Nanobody substitutions against the RCK C-terminal domain of BPP1579

Target, the RCK C-terminal domain of the uncharacterized Bordetella parapertussis transporter BPP1579: PNVDDAGLTAFHPFDLRAYRVENPESIGKTVQQFRTRFPQYQVVNVERGDQLLGPSAETVLQQGDVVALGGRLEEMTANMGMLGPE

Starting binder, a 125-residue nanobody (VHH): QVQLQESGGGLVQAGGSLRLSCTTSGFTSPIYAASWFRQAPGEEREFVGAILLGFDKTDYADSVKGRFTISRDNAKNTFYLQMNSLKTEDTAVYYCAAVELRIERGLGIKLTNYWGQGTQVTVSS

Predicted starting complex, target first:
């Protein structure tokens, strides 16, 4: 088990959250379009069912996809509805 | 299985430079962060530096800041530690580490840490 967080404490508060894609404004958009609109977030991964699609720019978000985002804590709480519920 | 393998260690004179490599394989989920640690004989393993890969955000221990730089080459699945202006007190076994991010059912985030076996760096006066 983990005795050390492998240095993650060296960074000021960055949060990681997973979101299910349900917002109609995000459905049908590519990961690149999402990054352009929300440059404050890191798209770490996209999953569809059991399939790992990864954070590729060309991936088109579909309803029900699960997206892992990283970002500053205040940014994460300020835009909670951008993809859908947690 | 996940593996990290350090390389590039060796003997170098004080004031010199050395670049360490950490080659990764076997990851089935994205690497969120990578880091370097070091351990001198009789001492605890200490932080050297880390990078959050998505933001290319780095941080370093004060003792190496300005002299060491972390970078990466995604095509080669490799992270680097460039060490310049080396001092005898930089002598240690250097370890790389990586943090894998996996999304679990219920939208949980799981972080798993993996470590390399280490590579010796010896700085002579």
């Amino acid at each position: 088990p983990n005795v050390d967080d492998a240095g993650l404490t060296a960074f000021h508060p960055f949060d990681l959250r997973a979101y299910r894609v349900e917002n109609p404004e995000s459905i049908g958009k590519t990961v690149q379009q999402f990054r352009t609109r929300f440059p404050q977030y890191q798209v770490v991964n996209v999953e569809r069912g059991d399939q790992l699609l990864g954070p590729s720019a060309e991936t088109v978000l579909q309803q029900g996809d699960v997206v892992a985002l990283g970002g500053r804590l205040e940014e994460m709480t300020a835009n909670m509805g951008m993809l859908g519920p947690e | 299985q996940v593996q990290l393998q350090e390389s590039g260690g060796g003997l170098v004179q004080a004031g010199g430079s050395l670049r360490l490599s950490c080659t990764t394989s076997g990851f089935t989920s994205p690497i969120y962060a990578a880091s370097w640690f070091r351990q001198a004989p009789g001492e605890e393993r200490e932080f050297v530096g880390a990078i959050l890969l998505g933001f290319d955000k780095t941080d370093y221990a004060d003792s190496v800041k300005g002299r060491f730089t972390i970078s990466r080459d995604n095509a080669k699945n490799t992270f680097y530690l460039q060490m310049n202006s080396l001092k005898t007190e930089d002598t240690a076994v250097y370890y790389c580490a990586a943090v894998e991010l996996r999304i679990e059912r219920g939208l949980g985030i799981k972080l798993t840490n993996y470590w390399g076996q280490g590579t010796q760096v010896t700085v002579s006066s």

The site spans a largely hydrophobic strand surface of the target, including Leu16, Ala18, Val44, Val66 and Ala68, and an N-terminal stretch with Leu8 and Phe11 in a helix. Binder CDR3 covers the strands with Leu101, Ile103, Leu107, Ile109 and Leu111, CDR1 meets target Leu8 and Val44, and CDR2 gathers around target Phe11. Binder framework residues Phe37 and Phe47 lie against the target's N-terminal loop.

Numbering is sequential along each chain rather than by an antibody scheme, and every substitution is in the binder. All structures and binding effects here are computed, and none comes from an experiment. Each variant is made from the running best and compared with it, beginning with the starting design.

1. Tyr32Leu, Ala50Tyr, Phe55Tyr and Asn113Ser together leave predicted binding about the same. The binder adopts a different pose, in which Tyr55 trades target Phe14, Tyr41 and Gln42 for hydrogen bonds to target Arg35 and the Pro55 backbone. Binder Leu32 sits against target Val44 and Ala68, binder Tyr50 reaches target Phe14 as well as Phe11, and position 113 loses its hydrogen bond to the target Asp4 backbone. The gains and losses may cancel, and the starting design stays.

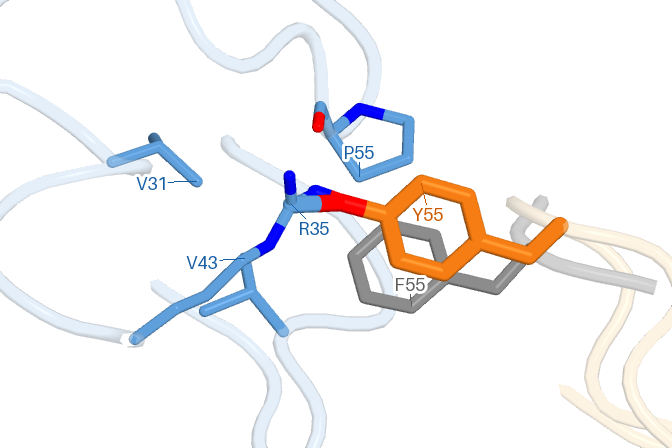
Phe55Tyr near target Arg35 and Pro55, with the old binder laid onto the new pose, the old side chain gray, the new one orange and target residues blue. These views use one predicted model apiece and draw its polar contacts as dashes; the text goes by what most predictions agree on, which may be fewer bonds.

2. Leu107Ala reduces predicted binding. This CDR3 leucine rests on target Ala18, Arg20, Val66 and Glu86, and the variant has no reliable pose. A methyl group is probably too short to cover that patch, and leucine is retained.

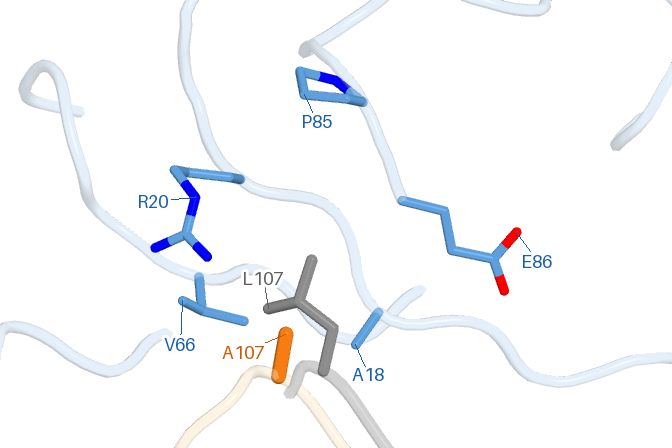
Leu107Ala with target Ala18, Arg20, Val66 and Glu86.

3. With Pro30Lys, predicted binding is reduced. The CDR1 proline lies against target Val44 and Asn45, whereas the lysine variant cannot be placed with confidence and is dropped. A long, charged side chain may suit this spot less well than a compact one.

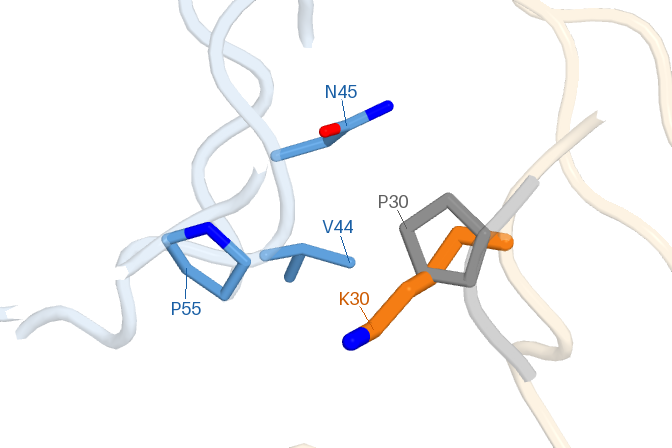
Pro30Lys beside target Val44, Asn45 and Pro55.

4. Asn113Asp slightly reduces predicted binding. The CDR3 asparagine hydrogen-bonds to the backbone of target Asp4 and touches Ala6. Aspartate keeps both contacts and adds target Val3 and a bond to the Asp5 backbone, but it brings a negative charge close to Asp4. Repulsion may outweigh the gains, and binder Ile109 also loses target Ala18. Asparagine stays.

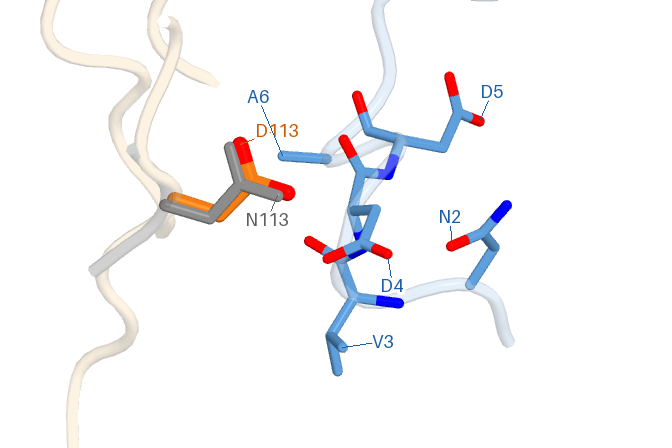
Asn113Asp with target Val3, Asp4, Asp5 and Ala6.

5. Combining Pro30Ser, Tyr32Val, Ser35Leu and Ile51Met greatly reduces predicted binding. In the running best, Pro30 and Tyr32 share target Val44, Ser35 hydrogen-bonds to the target Ala6 backbone, and Ile51 only grazes target Phe11. Altering so much of CDR1 plausibly weakens its fit, but no dependable pose emerges and no single substitution can be blamed. None is kept.

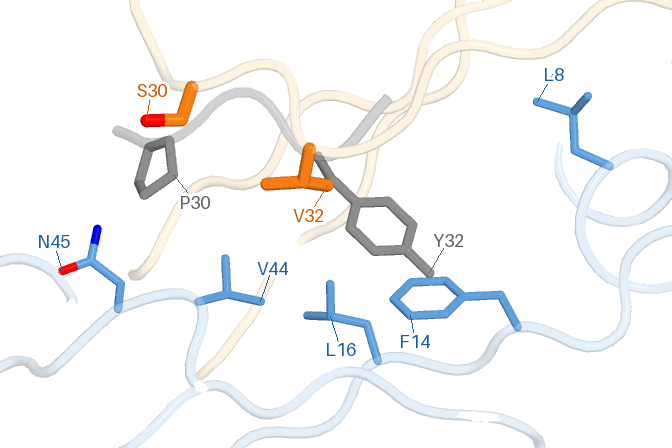
Tyr32Val and Pro30Ser near target Leu8, Leu16, Val44 and Asn45.

6. After Gly54Val, predicted binding is essentially unchanged. The CDR2 glycine hardly reaches target Gln42, while valine contacts both Gln42 and Val44. Meanwhile binder Pro30 exchanges target Val44 for target Leu52, and binder Phe55 loses target Tyr41. Contact seems to be redistributed with little net gain, and glycine remains.

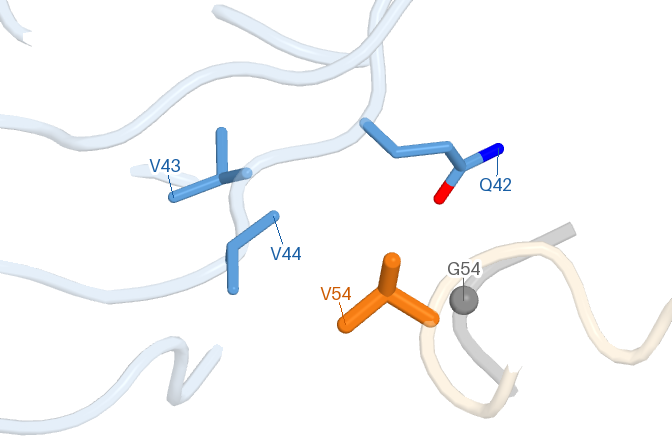
Gly54Val with target Gln42, Val43 and Val44.

7. Tyr32Ile brings a large reduction in predicted binding. The CDR1 tyrosine bridges target Leu8, Leu16 and Val44, linking the helix and strand parts of the site, and the variant finds no convincing pose. A shorter, beta-branched side chain probably cannot span that gap. Leucine is tolerated in variant 1, but alongside other changes and in another pose. Tyrosine is retained.

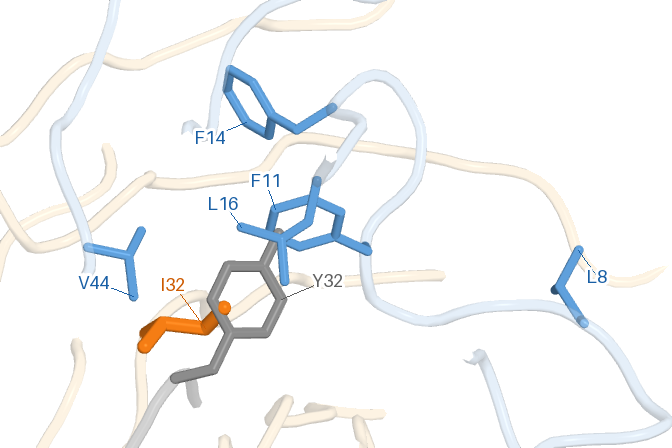
Tyr32Ile among target Leu8, Phe14, Leu16 and Val44.

8. Lys57Thr reduces predicted binding and is set aside. The CDR2 lysine lies on target Phe11, presumably through its hydrocarbon stem. Threonine's branched, polar shape may fit that ring poorly, although the variant's placement is too uncertain to show this.

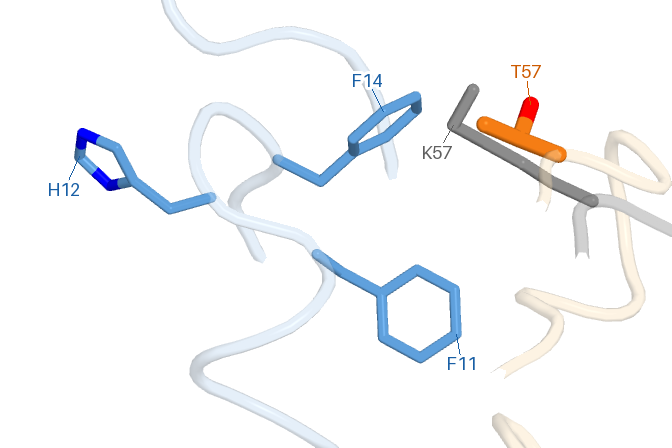
Lys57Thr beside target Phe11, His12 and Phe14.

9. Pro30Thr, Phe55Leu, Val99Lys and Asn113Ile leave predicted binding roughly level. The pose changes: binder Thr30 has no consistent partner, and Leu55 keeps target Tyr41 and Gln42 but not Phe14. Position 99 leaves target Leu8, which binder Ile113 now contacts in place of the Asp4 backbone. The contacts do not explain why these losses cost so little. The running best stands.

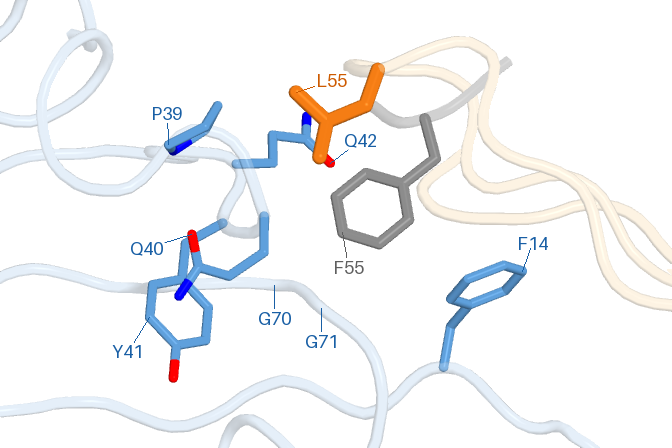
Phe55Leu with target Phe14, Tyr41 and Gln42.

10. With Leu111Tyr, predicted binding is greatly reduced. This CDR3 leucine meets target Leu16, as do binder Tyr32, Leu101 and Ile109. The variant yields no trustworthy pose, suggesting that this hydrophobic cluster has little room for a larger ring with a polar tip. Leucine stays.

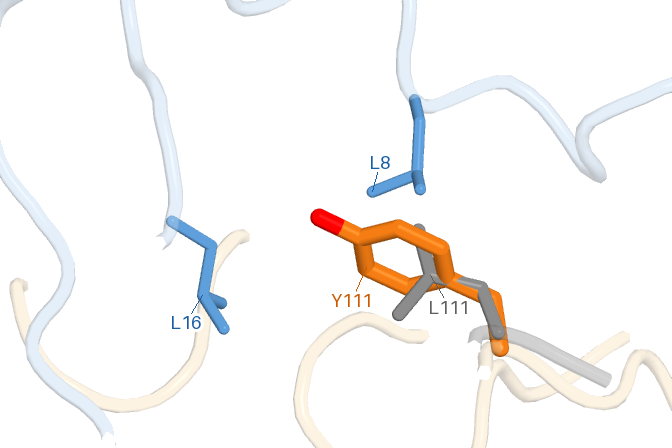
Leu111Tyr near target Leu8 and Leu16.

11. Gly54His, Phe55Tyr, Thr58Tyr and Leu107His sharply reduce predicted binding, and the set is discarded. Binder Gly54 and Thr58 make only marginal contact beforehand, whereas Phe55 meets target Phe14, Tyr41 and Gln42, and Leu107 covers the patch around target Val66. Losing that leucine is a plausible contributor given variant 2, but the pose is unresolved and the effects cannot be separated.

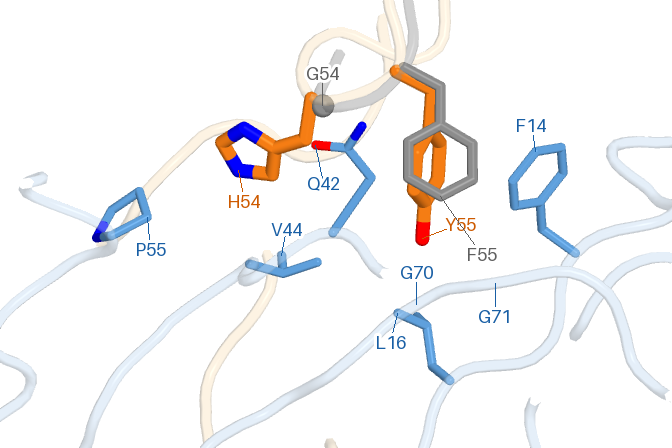
Phe55Tyr and Gly54His with target Phe14, Gln42, Val44 and Pro55.

12. Gly108Arg improves predicted binding and gives a new running best. Neither residue makes a persistent target contact at this CDR3 position, so contacts do not account for the gain. Replacing glycine may restrain the loop, or the positive charge may complement the target's acidic residues at a distance.

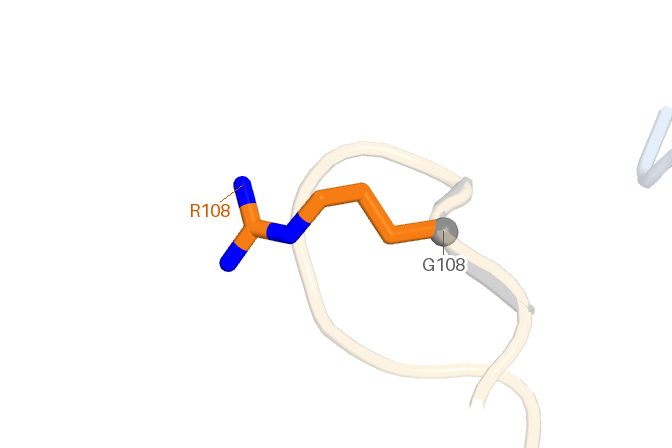
Gly108Arg, with no target residue close enough to be drawn.

13. With Ala33Val, Gly54Ile, Arg105Pro and Asn113Gln, predicted binding is about unchanged. Binder Val33 gains target Phe11, Ile54 gains target Val44, and Gln113 preserves the hydrogen bond to the target Asp4 backbone. Position 105 has no regular contact either way. Binder Leu52 and Phe55 both lose target Phe14, which may offset the gains. The set is not carried forward.

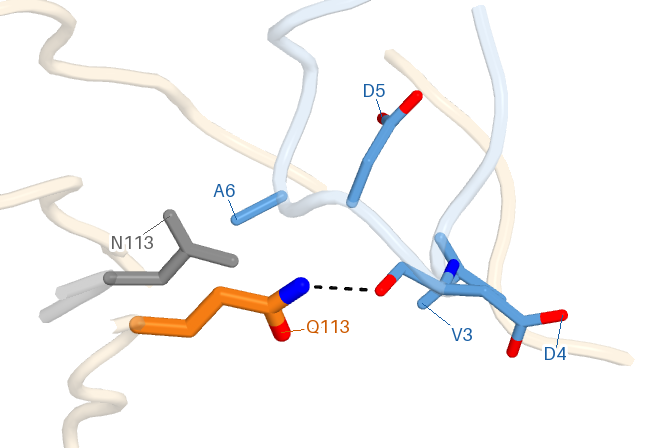
Asn113Gln beside target Val3, Asp4, Asp5 and Ala6.

14. Gly54Ile alone makes no clear difference to predicted binding. Unlike glycine, isoleucine contacts target Gln42, Val44 and Gly70, and its backbone hydrogen-bonds to Gln42. Binder Tyr32 loses that same Gln42 and Val44, so the new side chain appears largely to take over surface already covered. The running best does not change.

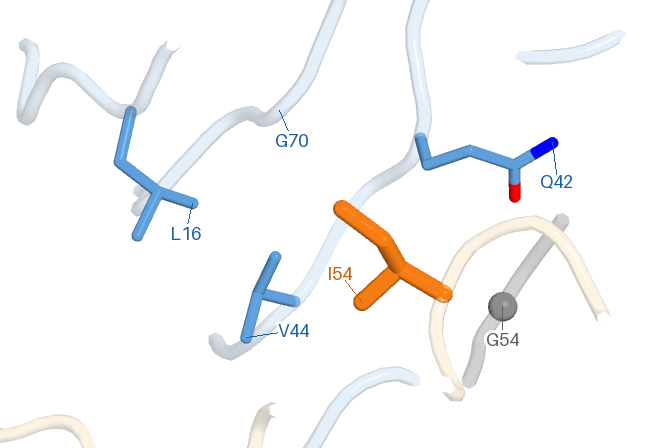
Gly54Ile with target Gln42, Val44 and Gly70.

15. Leu53Asn, Lys57Leu, Leu107Pro and Asn113Thr greatly reduce predicted binding. The original residues contact target Gln42, Phe11, Val66 and Asp4 respectively, among others, and the variant has no well-defined pose. Proline at 107 could both remove hydrophobic cover and distort CDR3, though its share of the loss is not isolated. The variant is dropped.

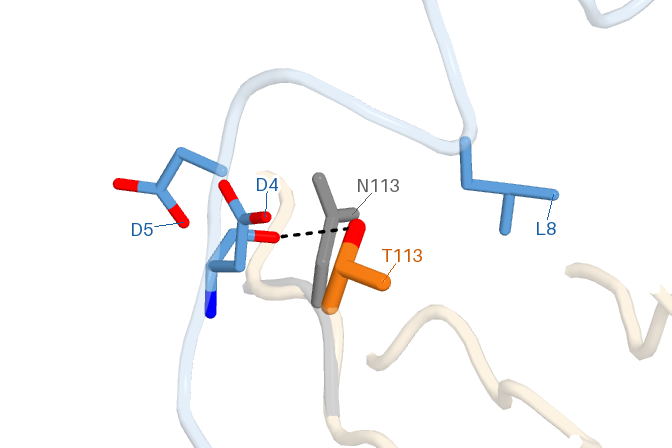
Asn113Thr near target Asp4, Asp5 and Leu8, with the old binder laid onto the new pose.

16. Pro30Val, Leu53Ser, Gly54Ile and Lys57Leu improve predicted binding, and all pass into the running best. Binder Val30 keeps target Asn45 and moves from target Val44 to Leu52, while binder Ile54 covers target Val44 and Gln42. Binder Leu57 holds target Phe11 but not Phe14, and position 53 loses its backbone hydrogen bond to target Gln42. Since Gly54Ile alone is neutral, the gain seems to need at least one of the others. Positions 30 and 54 may now divide the hydrophobic surface more effectively.

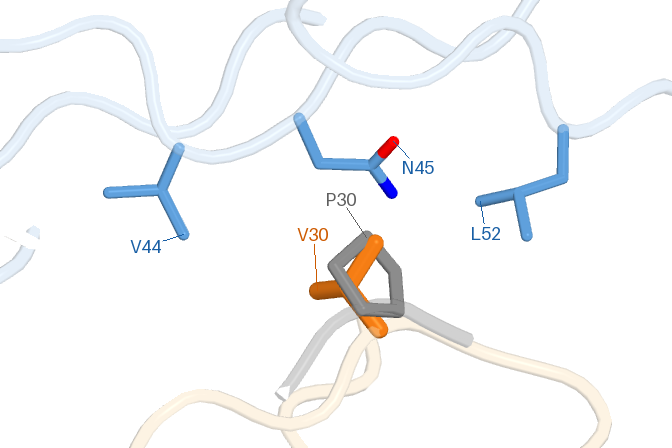
Pro30Val with target Val44, Asn45 and Leu52.

17. Ile54Trp slightly improves predicted binding and is carried forward. The side chain leaves target Gln42 and Val44 for target Pro55. Aromatic rings often stack favorably against proline, which may explain the small advantage.

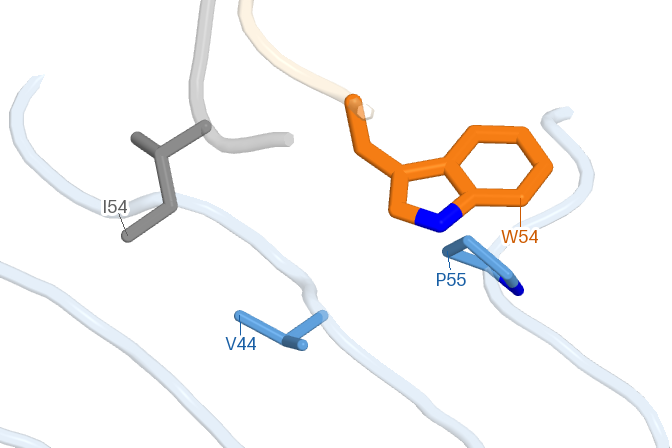
Ile54Trp near target Val44 and Pro55, with the old binder laid onto the new pose.

18. With Ala50Asp, predicted binding is reduced. The CDR2 alanine sits against target Phe11, whereas aspartate hydrogen-bonds to target His12 in a shifted pose. Binder Tyr32 loses target Leu8, and binder Ser35 loses its bond to the target Ala6 backbone. A carboxylate is probably costly to bury against the phenyl ring, and alanine is kept.

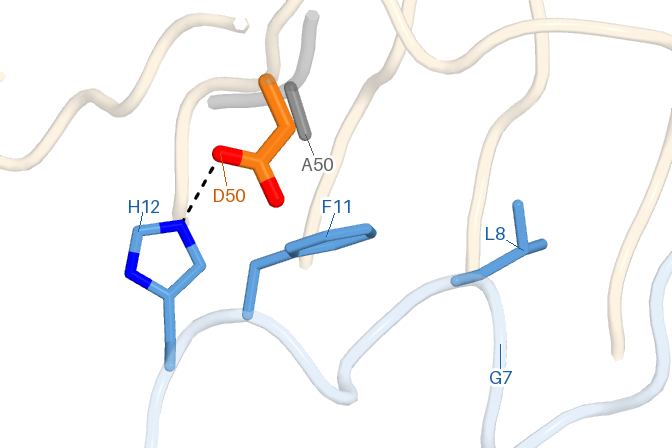
Ala50Asp beside target Leu8, Phe11 and His12.

19. Leu57Ala leaves predicted binding much as it is. Alanine still touches target Phe11, while binder Tyr32 gains a hydrogen bond to target Gln42 and binder Trp115 loses target Ala6. A long side chain thus seems unnecessary in this background, so shortening alone may not explain the threonine result in variant 8. The running best keeps leucine.

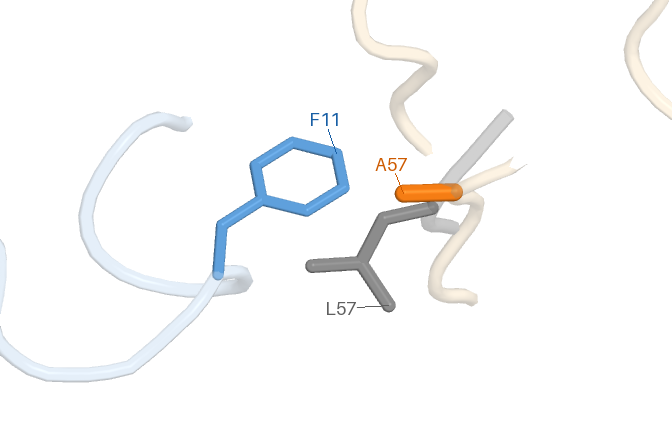
Leu57Ala with target Phe11.

The overall best is variant 17, which differs from the start by Pro30Val, Leu53Ser, Gly54Trp, Lys57Leu and Gly108Arg. Its predicted binding is greatly improved over the starting design, and its interface is modelled with moderate confidence.

Final sequence: QVQLQESGGGLVQAGGSLRLSCTTSGFTSVIYAASWFRQAPGEEREFVGAILSWFDLTDYADSVKGRFTISRDNAKNTFYLQMNSLKTEDTAVYYCAAVELRIERGLRIKLTNYWGQGTQVTVSS

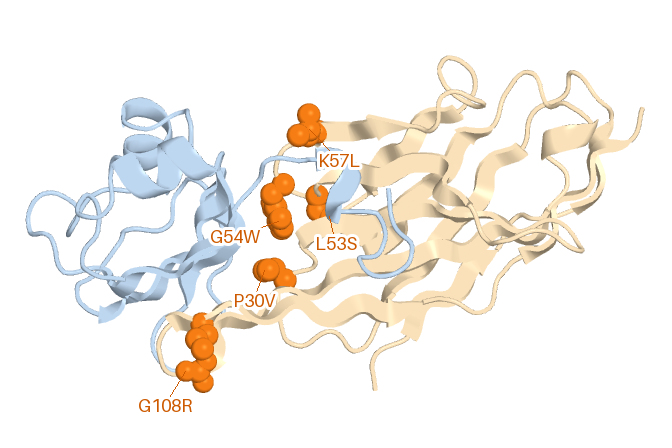
The whole final complex, with the target pale blue, the binder pale orange and side chains that differ from the start as orange spheres.

Against this target, the predictions favor hydrophobic cover of the strand surface by aliphatic CDR3 residues at binder positions 101, 103, 107, 109 and 111, with Tyr32 bridging target Leu8, Leu16 and Val44. Single substitutions support Tyr32, Leu107 and Leu111 most directly. Around target Phe11, they favor nonpolar contact from binder Ala50, Leu52 and either leucine or alanine at 57. Along the target's N-terminal loop, neutral Ser35 and Asn113 of the binder hydrogen-bond to the backbone, supported by framework Phe37, Phe47 and Trp115.

The predictions also favor a compact residue at binder position 30 and arginine over glycine at 108. Position 54 accepts several hydrophobic side chains, with tryptophan slightly ahead of isoleucine. They disfavor isoleucine at 32, alanine at 107, tyrosine at 111, lysine at 30, threonine at 57 and aspartate at 50, and more mildly a negative charge at 113 beside target Asp4.